Replacements in a nanobody against ribonuclease T2

The target is ribonuclease T2 from Sphingomonadaceae: MVPIDGYILALSWSPQHCARARNPDRFQCENNRFGFILHGLWPQGRNGSWPQYCRPAAPLSAAVLRSNLCATPSANLMQHEWAKHGTCMARKPEAYFDQARAAYGRLRFPDTLALARRDGLTVGSLTAAMVSANGRALSARSIKIRTTRDGWLEEVQICLDRRQRFAVCGADDRPAPSPTRAIRIRL

The starting nanobody, numbered sequentially along its chain, is: QVQLVESGGGLVQAGGSLRLSCTASGYIISFFTPAWYRQAPGKERELVAAISTDGSTKYADSVKGRFTISRDNTKNTVSLQMDSLKPEDTAVYYCNAIDPPFGGERTSTFWGQGTQVTVSS

Predicted starting complex, target first:
């Protein structure tokens, strides 16, 4: 297991997830309308490595699930993120989810409804809107935009250093879309 | 790391039955897509059965109607019930599980070490 050099904070665009999910969570997708939700906090190792599934995970307690539903509105997603990522950075689920929620809570989101209706929205202009919403603390170099192949926003990923402050993203073997590429946001 | 451990293999006469079991380390089967593969001597590894998170199943034509894949999320296991066994079913059977991507996550694939099934005439 490699030492942790930083983190990715992953933010899922819930309307896009719910439109494409094969078996969507009813709380997330039918009973509520969420925007950007906390997908997970992902520890990153040196040289592009990333630890995963570091220890066997037990089922999450009802208390952990209740404490985190507002940020991550899917019990199955919480269980997945603890098993895959949390076991590599924390001894107990509570400590993992506290860190993930703290990182999520420091972000401010732009007016996504206004952006979705805007003509000519691009990856670059979405990135700029994220930067503007968070002031000088967040730079465009800390933001990765993930889309479907046909250009729908799926996820925003924020790169963090070892102290979980905003950081320039490292190398990634998945190419990022051009800043000029058109992007659509599902409502 | 995820570990997958198969059990239930052995020697059985043609027409008999065996039940294979695969247990995963940690509570993960509920969000993985598990499958059984097999490899006979001198042949390539082939898919036998798979089960999706929504419960839908897929089977190789050669085993349809004879084999049944099932999952028990509370025991973190996937099973393969093999009935009406034929000598042609003789192979090493491997448990496989795929952690599918969700958003920007990478896919991961895990394999067991295999369990021998031998069907005699």
């Amino acid at each position: 297991m490699v030492p942790i050099d930083g983190y990715i904070l992953a933010l899922s665009w819930s309307p896009q997830h719910c439109a494409r999910a094969r078996n969507p969570d009813r709380f997330q997708c039918e009973n509520n309308r969420f925007g950007f939700i906390l997908h997970g906090l992902w520890p990153q190792g040196r040289n592009g490595s990333w630890p995963q599934y570091c220890r066997p995970a037990a089922p999450l307690s009802a208390a952990v699930l209740r404490s985190n539903l507002c940020a991550t509105p899917s019990a199955n997603l919480m269980q997945h993120e603890w098993a895959k990522h949390g076991t590599c950075m924390a001894r107990k689920p509570e400590a993992y989810f506290d860190q993930a929620r703290a990182a999520y809570g420091r972000l401010r989101f732009p007016d996504t409804l206004a952006l979705a209706r805007r003509d000519g929205l691009t990856v670059g202009s979405l990135t700029a809107a994220m930067v503007s919403a968070n002031g000088r603390a967040l730079s465009a170099r800390s933001i990765k935009i993930r889309t479907t192949r046909d250009g729908w926003l799926e996820e925003v990923q924020i790169c963090l250093d070892r102290r979980q402050r905003f950081a320039v993203c490292g190398a990634d073997d998945r190419p990022a879309p051009s800043p000029t590429r058109a992007i659509r946001i599902r409502l | 790391q995820v570990q997958l451990v198969e059990s239930g293999g052995g020697l059985v006469q043609a027409g008999g039955s065996l039940r294979l079991s695969c247990t995963a380390s940690g509570y993960i089967i509920s969000f993985f897509t598990p499958a059984w593969y097999r490899q006979a001597p001198g042949k390539e590894r082939e898919l036998v059965a798979a089960i999706s998170t929504d419960g839908s199943t897929k089977y190789a034509d050669s085993v349809k109607g004879r084999f049944t894949i099932s999952r028990d999320n509370t025991k973190n296991t996937v099973s393969l019930q093999m009935d009406s066994l034929k000598p042609e079913d003789t192979a090493v059977y491997y448990c496989n599980a795929i952690d599918p991507p969700f958003g920007g996550e990478r896919t991961s694939t895990f394999w067991g070490q295999g369990t021998q099934v031998t069907v005699s005439s």

All structures and outcomes here are computed predictions, and none has been tested by experiment.

What happens with aspartate in place of Tyr27? This CDR1 tyrosine lies against target Pro59 and Gln79, and its backbone hydrogen-bonds to that of target Ala57.

Prediction: The mutant is predicted to bind far worse, so the starting design remains the running best. Asp27 makes no lasting contact, and binder Asp54 loses its salt bridge to target Arg22. A short, charged side chain probably cannot support the loop as the ring does.

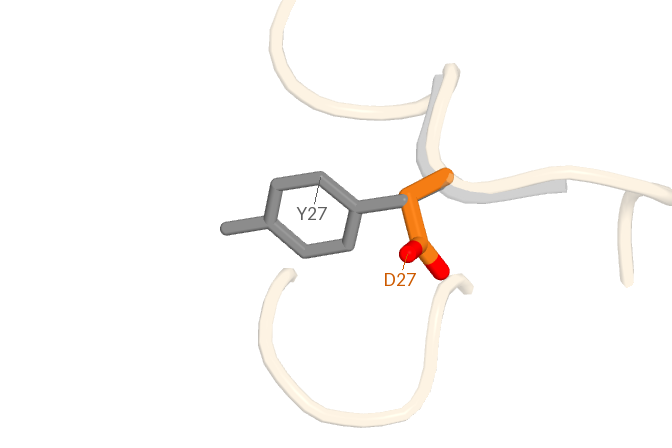
Aspartate (orange) in place of Tyr27 (gray), with the old binder laid onto the new pose; target residues, blue in close-ups, are too distant to appear here. The close-ups each come from a single predicted structure, whose polar contacts are dashed; some don't hold up in repeat predictions, and the text doesn't count them.

What does leucine in place of Pro34 do, at a CDR1 position with no steady target contact?

Prediction: It is predicted to strengthen binding and is carried forward. Leu34 makes no steady contact either, although binder Asp99 now rests against target His80 and the binder's Gly104 backbone hydrogen-bonds to target Gln157. The effect may be indirect, through the shape of the loops.

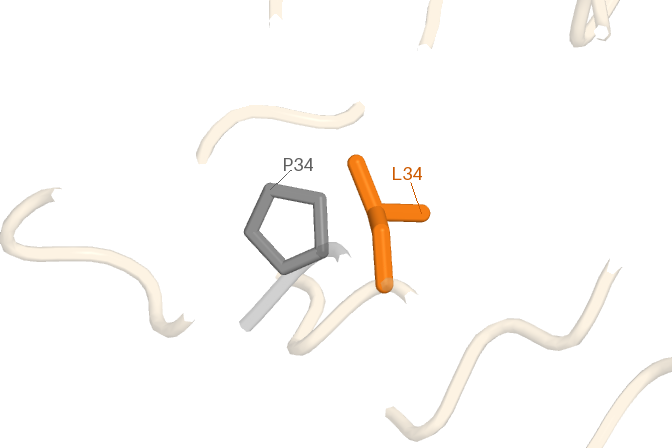
Leucine in place of Pro34, with no target residue near enough to draw.

How does the running best fare with serine in place of Gly26, leucine in place of Phe31, serine in place of Gly104 and lysine in place of Arg106? In CDR1, Gly26 grazes the target and Phe31 covers target Asn76, Gln79 and His80. In CDR3, the Gly104 backbone bonds to target Gln157 and Arg174, while Arg106 lies on target Trp50 and forms salt bridges with Asp172 and Asp173.

Prediction: This mutant is a poorer predicted binder and is dropped. Leu31 keeps the same neighbors and Ser104 hydrogen-bonds to target Glu155 and Gln157, but Lys106 lacks the bridge to target Asp172. No single replacement can be blamed.

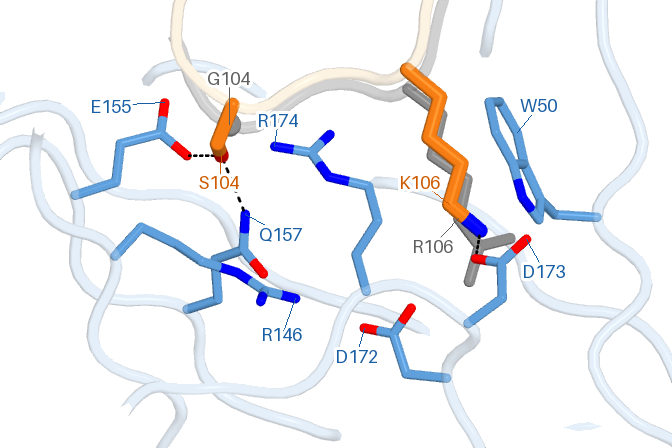
Lysine in place of Arg106 and serine in place of Gly104, with target Trp50, Glu155, Gln157, Asp172 and Asp173.

What about lysine in place of Arg106 alone? Besides meeting target Trp50 and the two aspartates, the arginine hydrogen-bonds to the backbone of target Gly48.

Prediction: Predicted binding is about the same, and arginine stays. Lys106 gives up the Gly48 bond but keeps the Trp50 contact and both salt bridges, suggesting that either long, positive side chain serves. The previous mutant's decline therefore probably involves its other replacements.

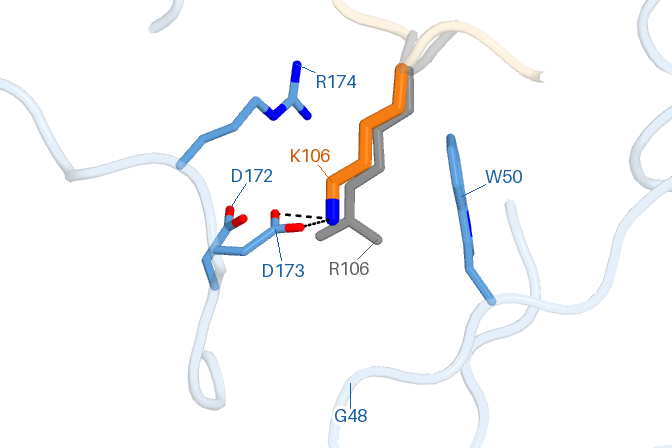
Lysine in place of Arg106, with target Gly48, Trp50, Asp172, Asp173 and Arg174.

What follows from phenylalanine in place of Tyr27, alanine in place of Phe31, threonine in place of Asp99 and leucine in place of Phe110? Tyr27 and the CDR3 residue Phe110 touch target Tyr53, and Phe31 lies on the target helix bearing His80. Asp99, also in CDR3, hydrogen-bonds to target Tyr53 and His80 and pairs with target Lys84.

Prediction: The combination is predicted to weaken binding greatly and is discarded. No reliable binding arrangement emerges, so new contacts cannot be read. Losing two rings and a salt bridge together is a plausible cause.

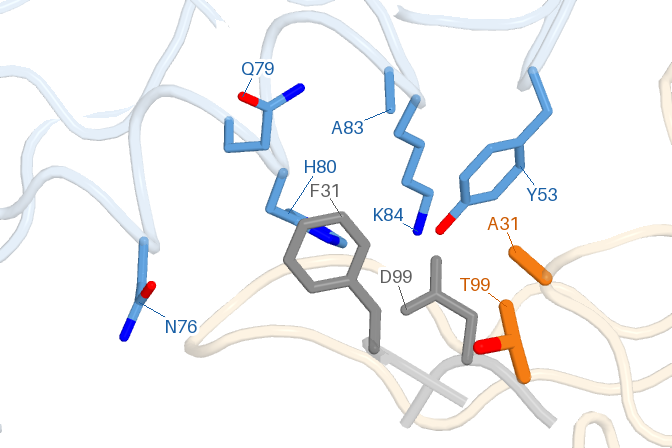
Threonine in place of Asp99 and alanine in place of Phe31, with target Tyr53, Asn76, Gln79, His80 and Lys84.

How does a mutant with proline in place of Leu34 and histidine in place of Arg106 compare? Leu34 has no steady contact, while Arg106 reaches target Trp50, Asp172 and Asp173.

Prediction: It is predicted to bind worse, and the running best stands. His106 still touches Trp50 but forms neither salt bridge, as expected of a shorter, mostly neutral side chain. Restoring proline also undoes an earlier gain, so histidine's share is uncertain.

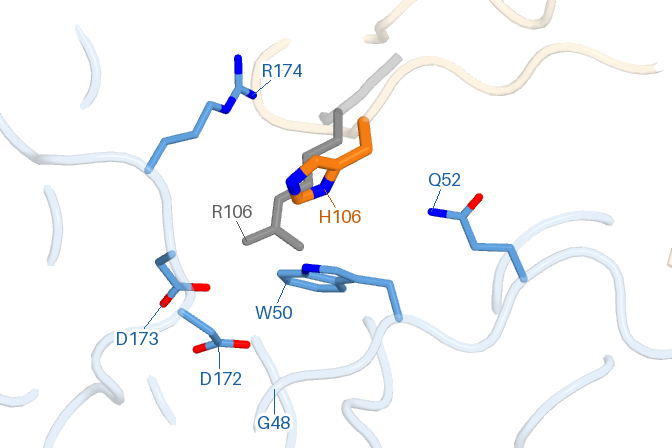
Histidine in place of Arg106, with target Gly48, Trp50, Asp172 and Asp173.

What is the effect of phenylalanine in place of Ile28, arginine in place of Pro100, glutamate in place of Pro101 and alanine in place of Ser108? Ile28 in CDR1 touches target Gln79. In CDR3, neither proline has a steady contact, and Ser108 hydrogen-bonds to target Gln52.

Prediction: The mutant is a better predicted binder, and all four replacements join the running best. Phe28 spreads across target Ala57, Ala58, Pro59 and Gln79, and Ala108 meets target Tyr53, while Arg100 and Glu101 find no steady partner. Added nonpolar contact or a loop freed of two prolines could each contribute.

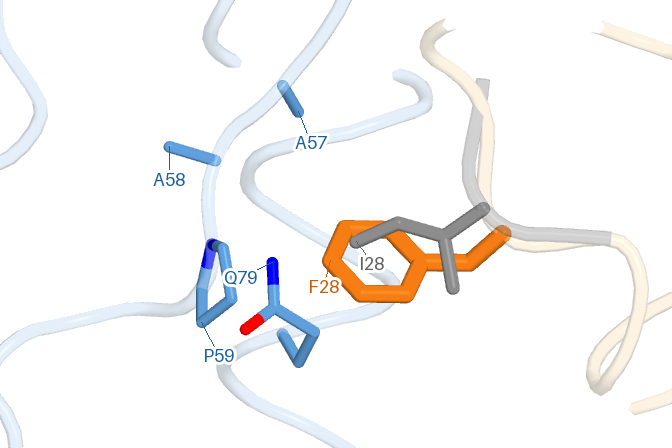
Phenylalanine in place of Ile28, with target Ala57, Ala58, Pro59 and Gln79.

What happens with leucine in place of Phe28, whose ring spans target Ala57 to Pro59 and Gln79?

Prediction: The mutant is predicted to bind about as well, and Phe28 is retained. Leu28 touches only target Gln79, while binder Phe102 gains contact with target Asn76. The ring's wider reach thus seems dispensable, and may not explain the preceding gain.

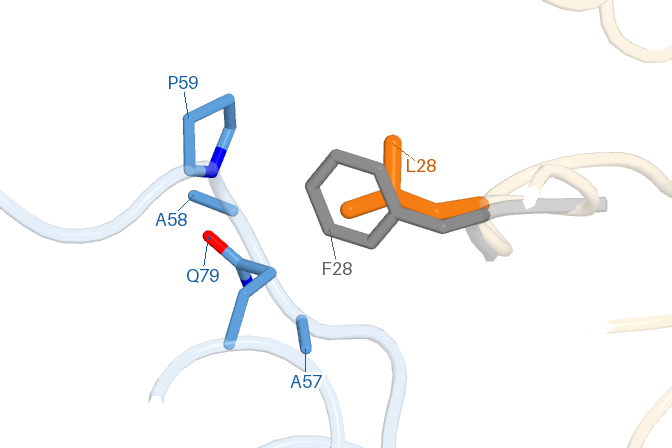
Leucine in place of Phe28, with target Ala57, Ala58, Pro59 and Gln79.

What comes of tyrosine in place of Gly26, leucine in place of Phe28, tryptophan in place of Phe31 and tyrosine in place of Arg106? Gly26 shares a backbone hydrogen bond with target Ala57, which Phe28 also touches. Phe31 lies on target Gln79 and His80, and Arg106 pairs with target Asp173.

Prediction: Together they are predicted to weaken binding, and none is kept. Trp31 adds a hydrogen bond to target Asn76, but Tyr26 and Leu28 only brush the target, and Tyr106 has no salt bridge. The lost backbone bond and charge pair may outweigh the additions.

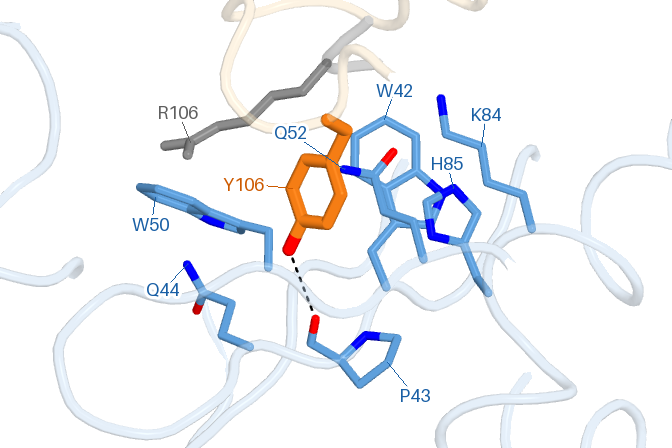
Tyrosine in place of Arg106, with target Trp42, Trp50, Gln52 and Lys84.

How does glycine in place of Asp99 fare? The aspartate hydrogen-bonds to target Tyr53 and His80 and forms a salt bridge with target Lys84.

Prediction: This mutant is a far poorer predicted binder, with no dependable placement on the target, and Asp99 stays. The carboxylate probably anchors CDR3 by linking a target loop and helix, although glycine's flexibility may also hurt.

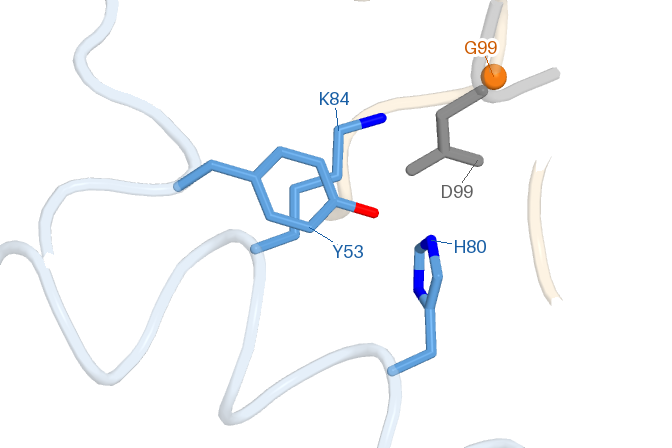
Glycine in place of Asp99, laid onto the earlier design's pose, with target Tyr53, His80 and Lys84.

What results from leucine in place of Tyr27, asparagine in place of Phe28, leucine in place of Phe31 and alanine in place of Glu105? The three rings cover parts of the target's Tyr53 to Pro59 loop and its helix at Gln79 and His80. Glu105 in CDR3 hydrogen-bonds to target His39 and His85, touches Trp42 and pairs with Lys84.

Prediction: The mutant is predicted to bind much worse and is set aside. Of the new residues only Leu31 holds a steady contact, with target His80. The nanobody shifts, and its Glu101 now bonds to target His39. Stripping contacts from both loops probably explains the decline, but their shares cannot be separated.

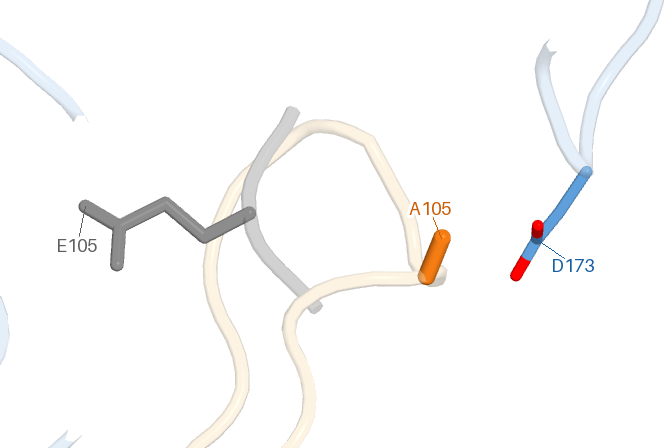
Alanine in place of Glu105, with the old binder laid onto the new pose and target Asp173 drawn.

What does tyrosine in place of Arg106 do by itself? The arginine lies on target Trp50, bonds to the target's Gly48 backbone and pairs with Asp173.

Prediction: The replacement is predicted to weaken binding, so arginine remains. Tyr106 rests against target Trp42 and Trp50, but the nanobody shifts and its Phe102 leaves target Leu77 and His80. Since lysine is tolerated without the Gly48 bond, the missing positive charge or the ring's bulk is the likelier cause.

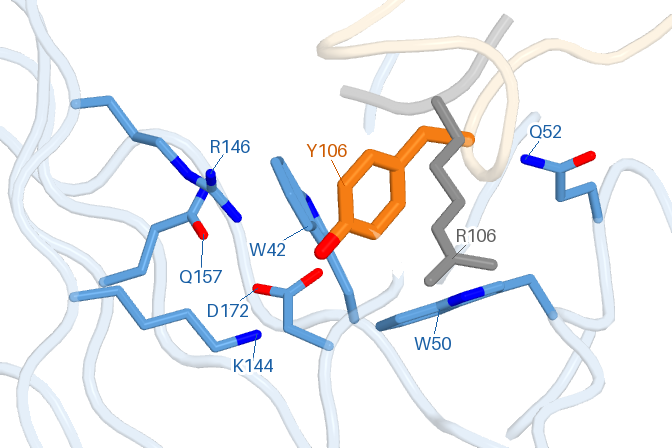
Tyrosine in place of Arg106, with target Trp42, Trp50, Gln52 and Asp172.

How does the running best respond to alanine in place of Phe31, aspartate in place of Ser56, glutamate in place of Arg106 and tyrosine in place of Phe110? Phe31 meets target Gln79 and His80, Ser56 in CDR2 grazes target Arg22, Arg106 pairs with target Asp173, and Phe110 touches target Tyr53.

Prediction: A much poorer predicted binder results, and it is not kept. Its position on the target is too uncertain to assign contacts. Glu106 would plausibly be repelled by target Asp172 and Asp173, and losing the Phe31 ring may add to the cost.

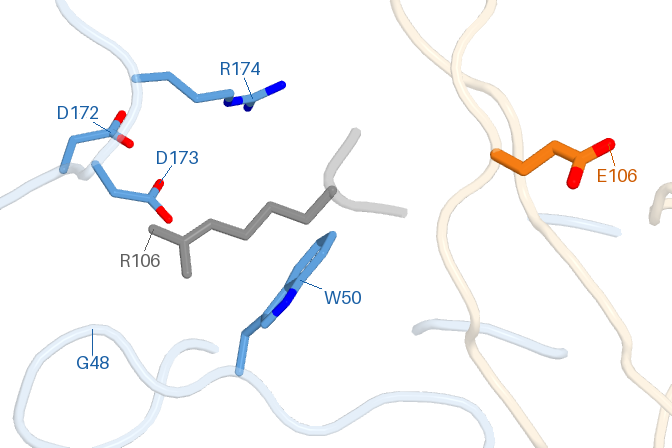
Glutamate in place of Arg106, laid onto the earlier design's pose, with target Trp50, Asp172, Asp173 and Arg174.

What about glutamine in place of Phe31, the ring lying against target Gln79 and His80?

Prediction: The mutant is predicted to bind worse, and Phe31 stays. Gln31 only skims target Asn76 and His80, and binder Asp99 loses its hold on that histidine. A flexible, polar side chain seems to cover this helix less well than a nonpolar ring.

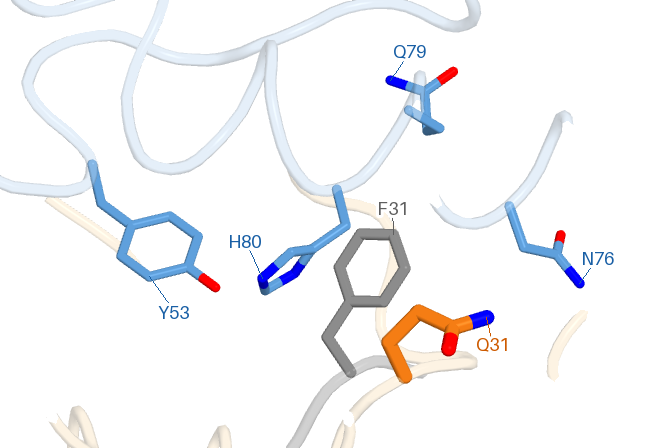
Glutamine in place of Phe31, with target Tyr53, Asn76, Gln79 and His80.

What happens with phenylalanine in place of both Tyr27 and Ser30 in CDR1? Tyr27 touches target Tyr53, Arg55 and Pro56, while Ser30 has no steady contact.

Prediction: The pair is predicted to strengthen binding and enters the running best. Phe27 stays on target Tyr53, Phe30 and Phe31 reach target Asn76, and binder Val2 moves onto target Arg55 and Pro56. Fuller coverage of the helix may help, but neither replacement is tested alone.

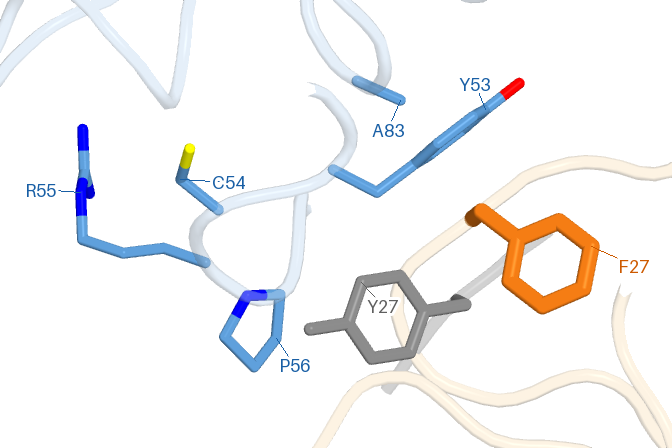
Phenylalanine in place of Tyr27, with target Tyr53, Arg55 and Pro56.

What is the effect of tyrosine in place of Gly26, leucine in place of Phe28, glutamine in place of Thr53 and tryptophan in place of Asp99? Gly26 and Phe28 hold the target loop around Ala57, binder Thr53 in CDR2 grazes target Arg22 and Asn23, and Asp99 links target Tyr53 and Lys84.

Prediction: This mutant is predicted to bind far worse and is discarded. The nanobody sits differently, with Tyr26 along target Tyr53 to Pro56 and Trp99 against target Asn76, Leu77 and His80. Loss of the Asp99 carboxylate is a likely contributor, given the result with glycine there.

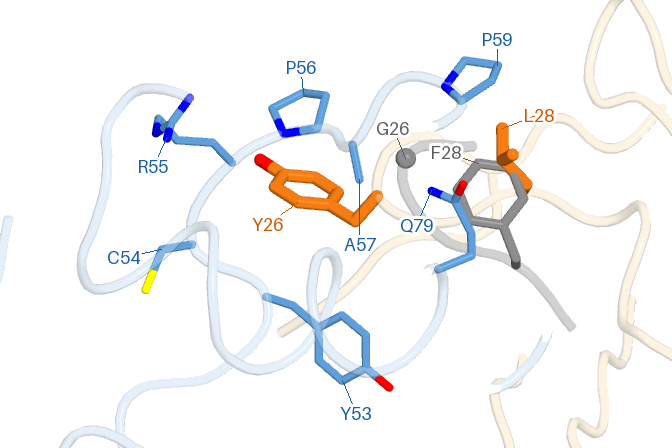
Tyrosine in place of Gly26 and leucine in place of Phe28, with target Tyr53 to Ala57, Pro59 and Gln79.

How does glutamate in place of Phe28 fare, where the ring covers target Ala57, Ala58, Pro59 and Gln79?

Prediction: It is predicted to weaken binding, and Phe28 stays. Glu28 hardly reaches target Pro59 and Gln79. Since leucine is tolerated, this largely nonpolar patch probably favors a hydrophobic side chain without requiring a ring.

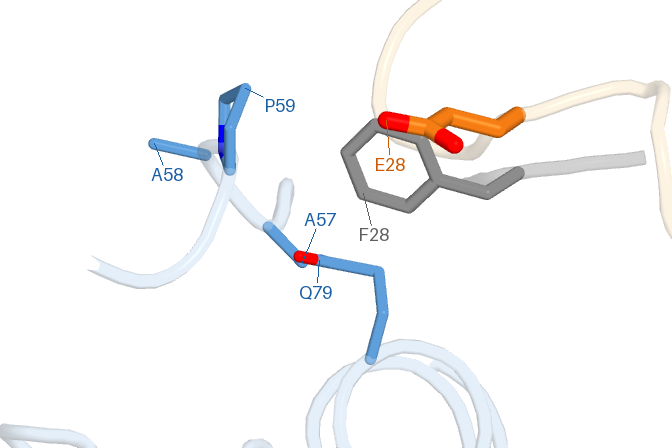
Glutamate in place of Phe28, with target Ala57, Ala58, Pro59 and Gln79.

The overall best design is predicted to bind far better than the start. It carries the replacements Phe27, Phe28, Phe30, Leu34, Arg100, Glu101 and Ala108, and its sequence is: QVQLVESGGGLVQAGGSLRLSCTASGFFIFFFTLAWYRQAPGKERELVAAISTDGSTKYADSVKGRFTISRDNTKNTVSLQMDSLKPEDTAVYYCNAIDREFGGERTATFWGQGTQVTVSS

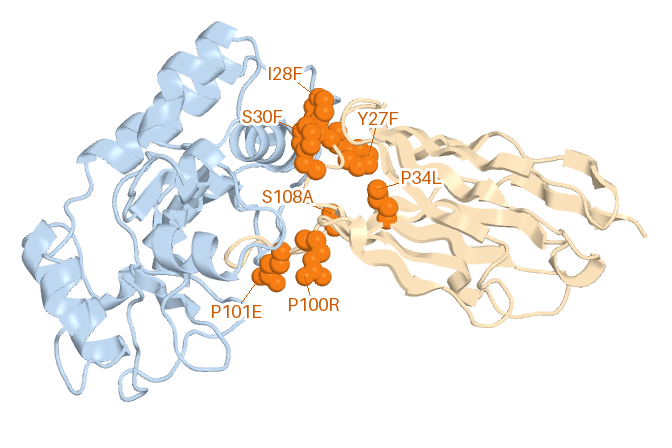
The final complex, with the target pale blue, the binder pale orange and side chains that differ from the start as orange spheres.

Against this target, the predictions favor a CDR3 with well-placed charges. Binder position 99 calls for aspartate, joining target Tyr53 and Lys84. Position 106 suits arginine or lysine, lying on target Trp50 and reaching Asp173. Glu105 bonds to target His39, Trp42, His80 and His85 and pairs with Lys84, so it looks worth keeping, although it is never replaced alone. Around these charges, Phe102 meets target His17, His39 and Leu77, and Asp54 in CDR2 pairs with target Arg22.

They also favor a hydrophobic CDR1: an aromatic ring at 27, phenylalanine or leucine at 28, and phenylalanine at 31 against the target's His80 helix. Binder Phe27, Phe32, Ala108 and Phe110 cluster on target Tyr53. Leucine is preferred to proline at 34 despite making no steady contact, while Phe30, Arg100, Glu101 and Ala108 have support only in combinations.

The replacements the predictions disfavor are acidic side chains at 27 or 28, glutamine at 31, loss of the positive charge at 106 and, especially, removal of the aspartate at 99.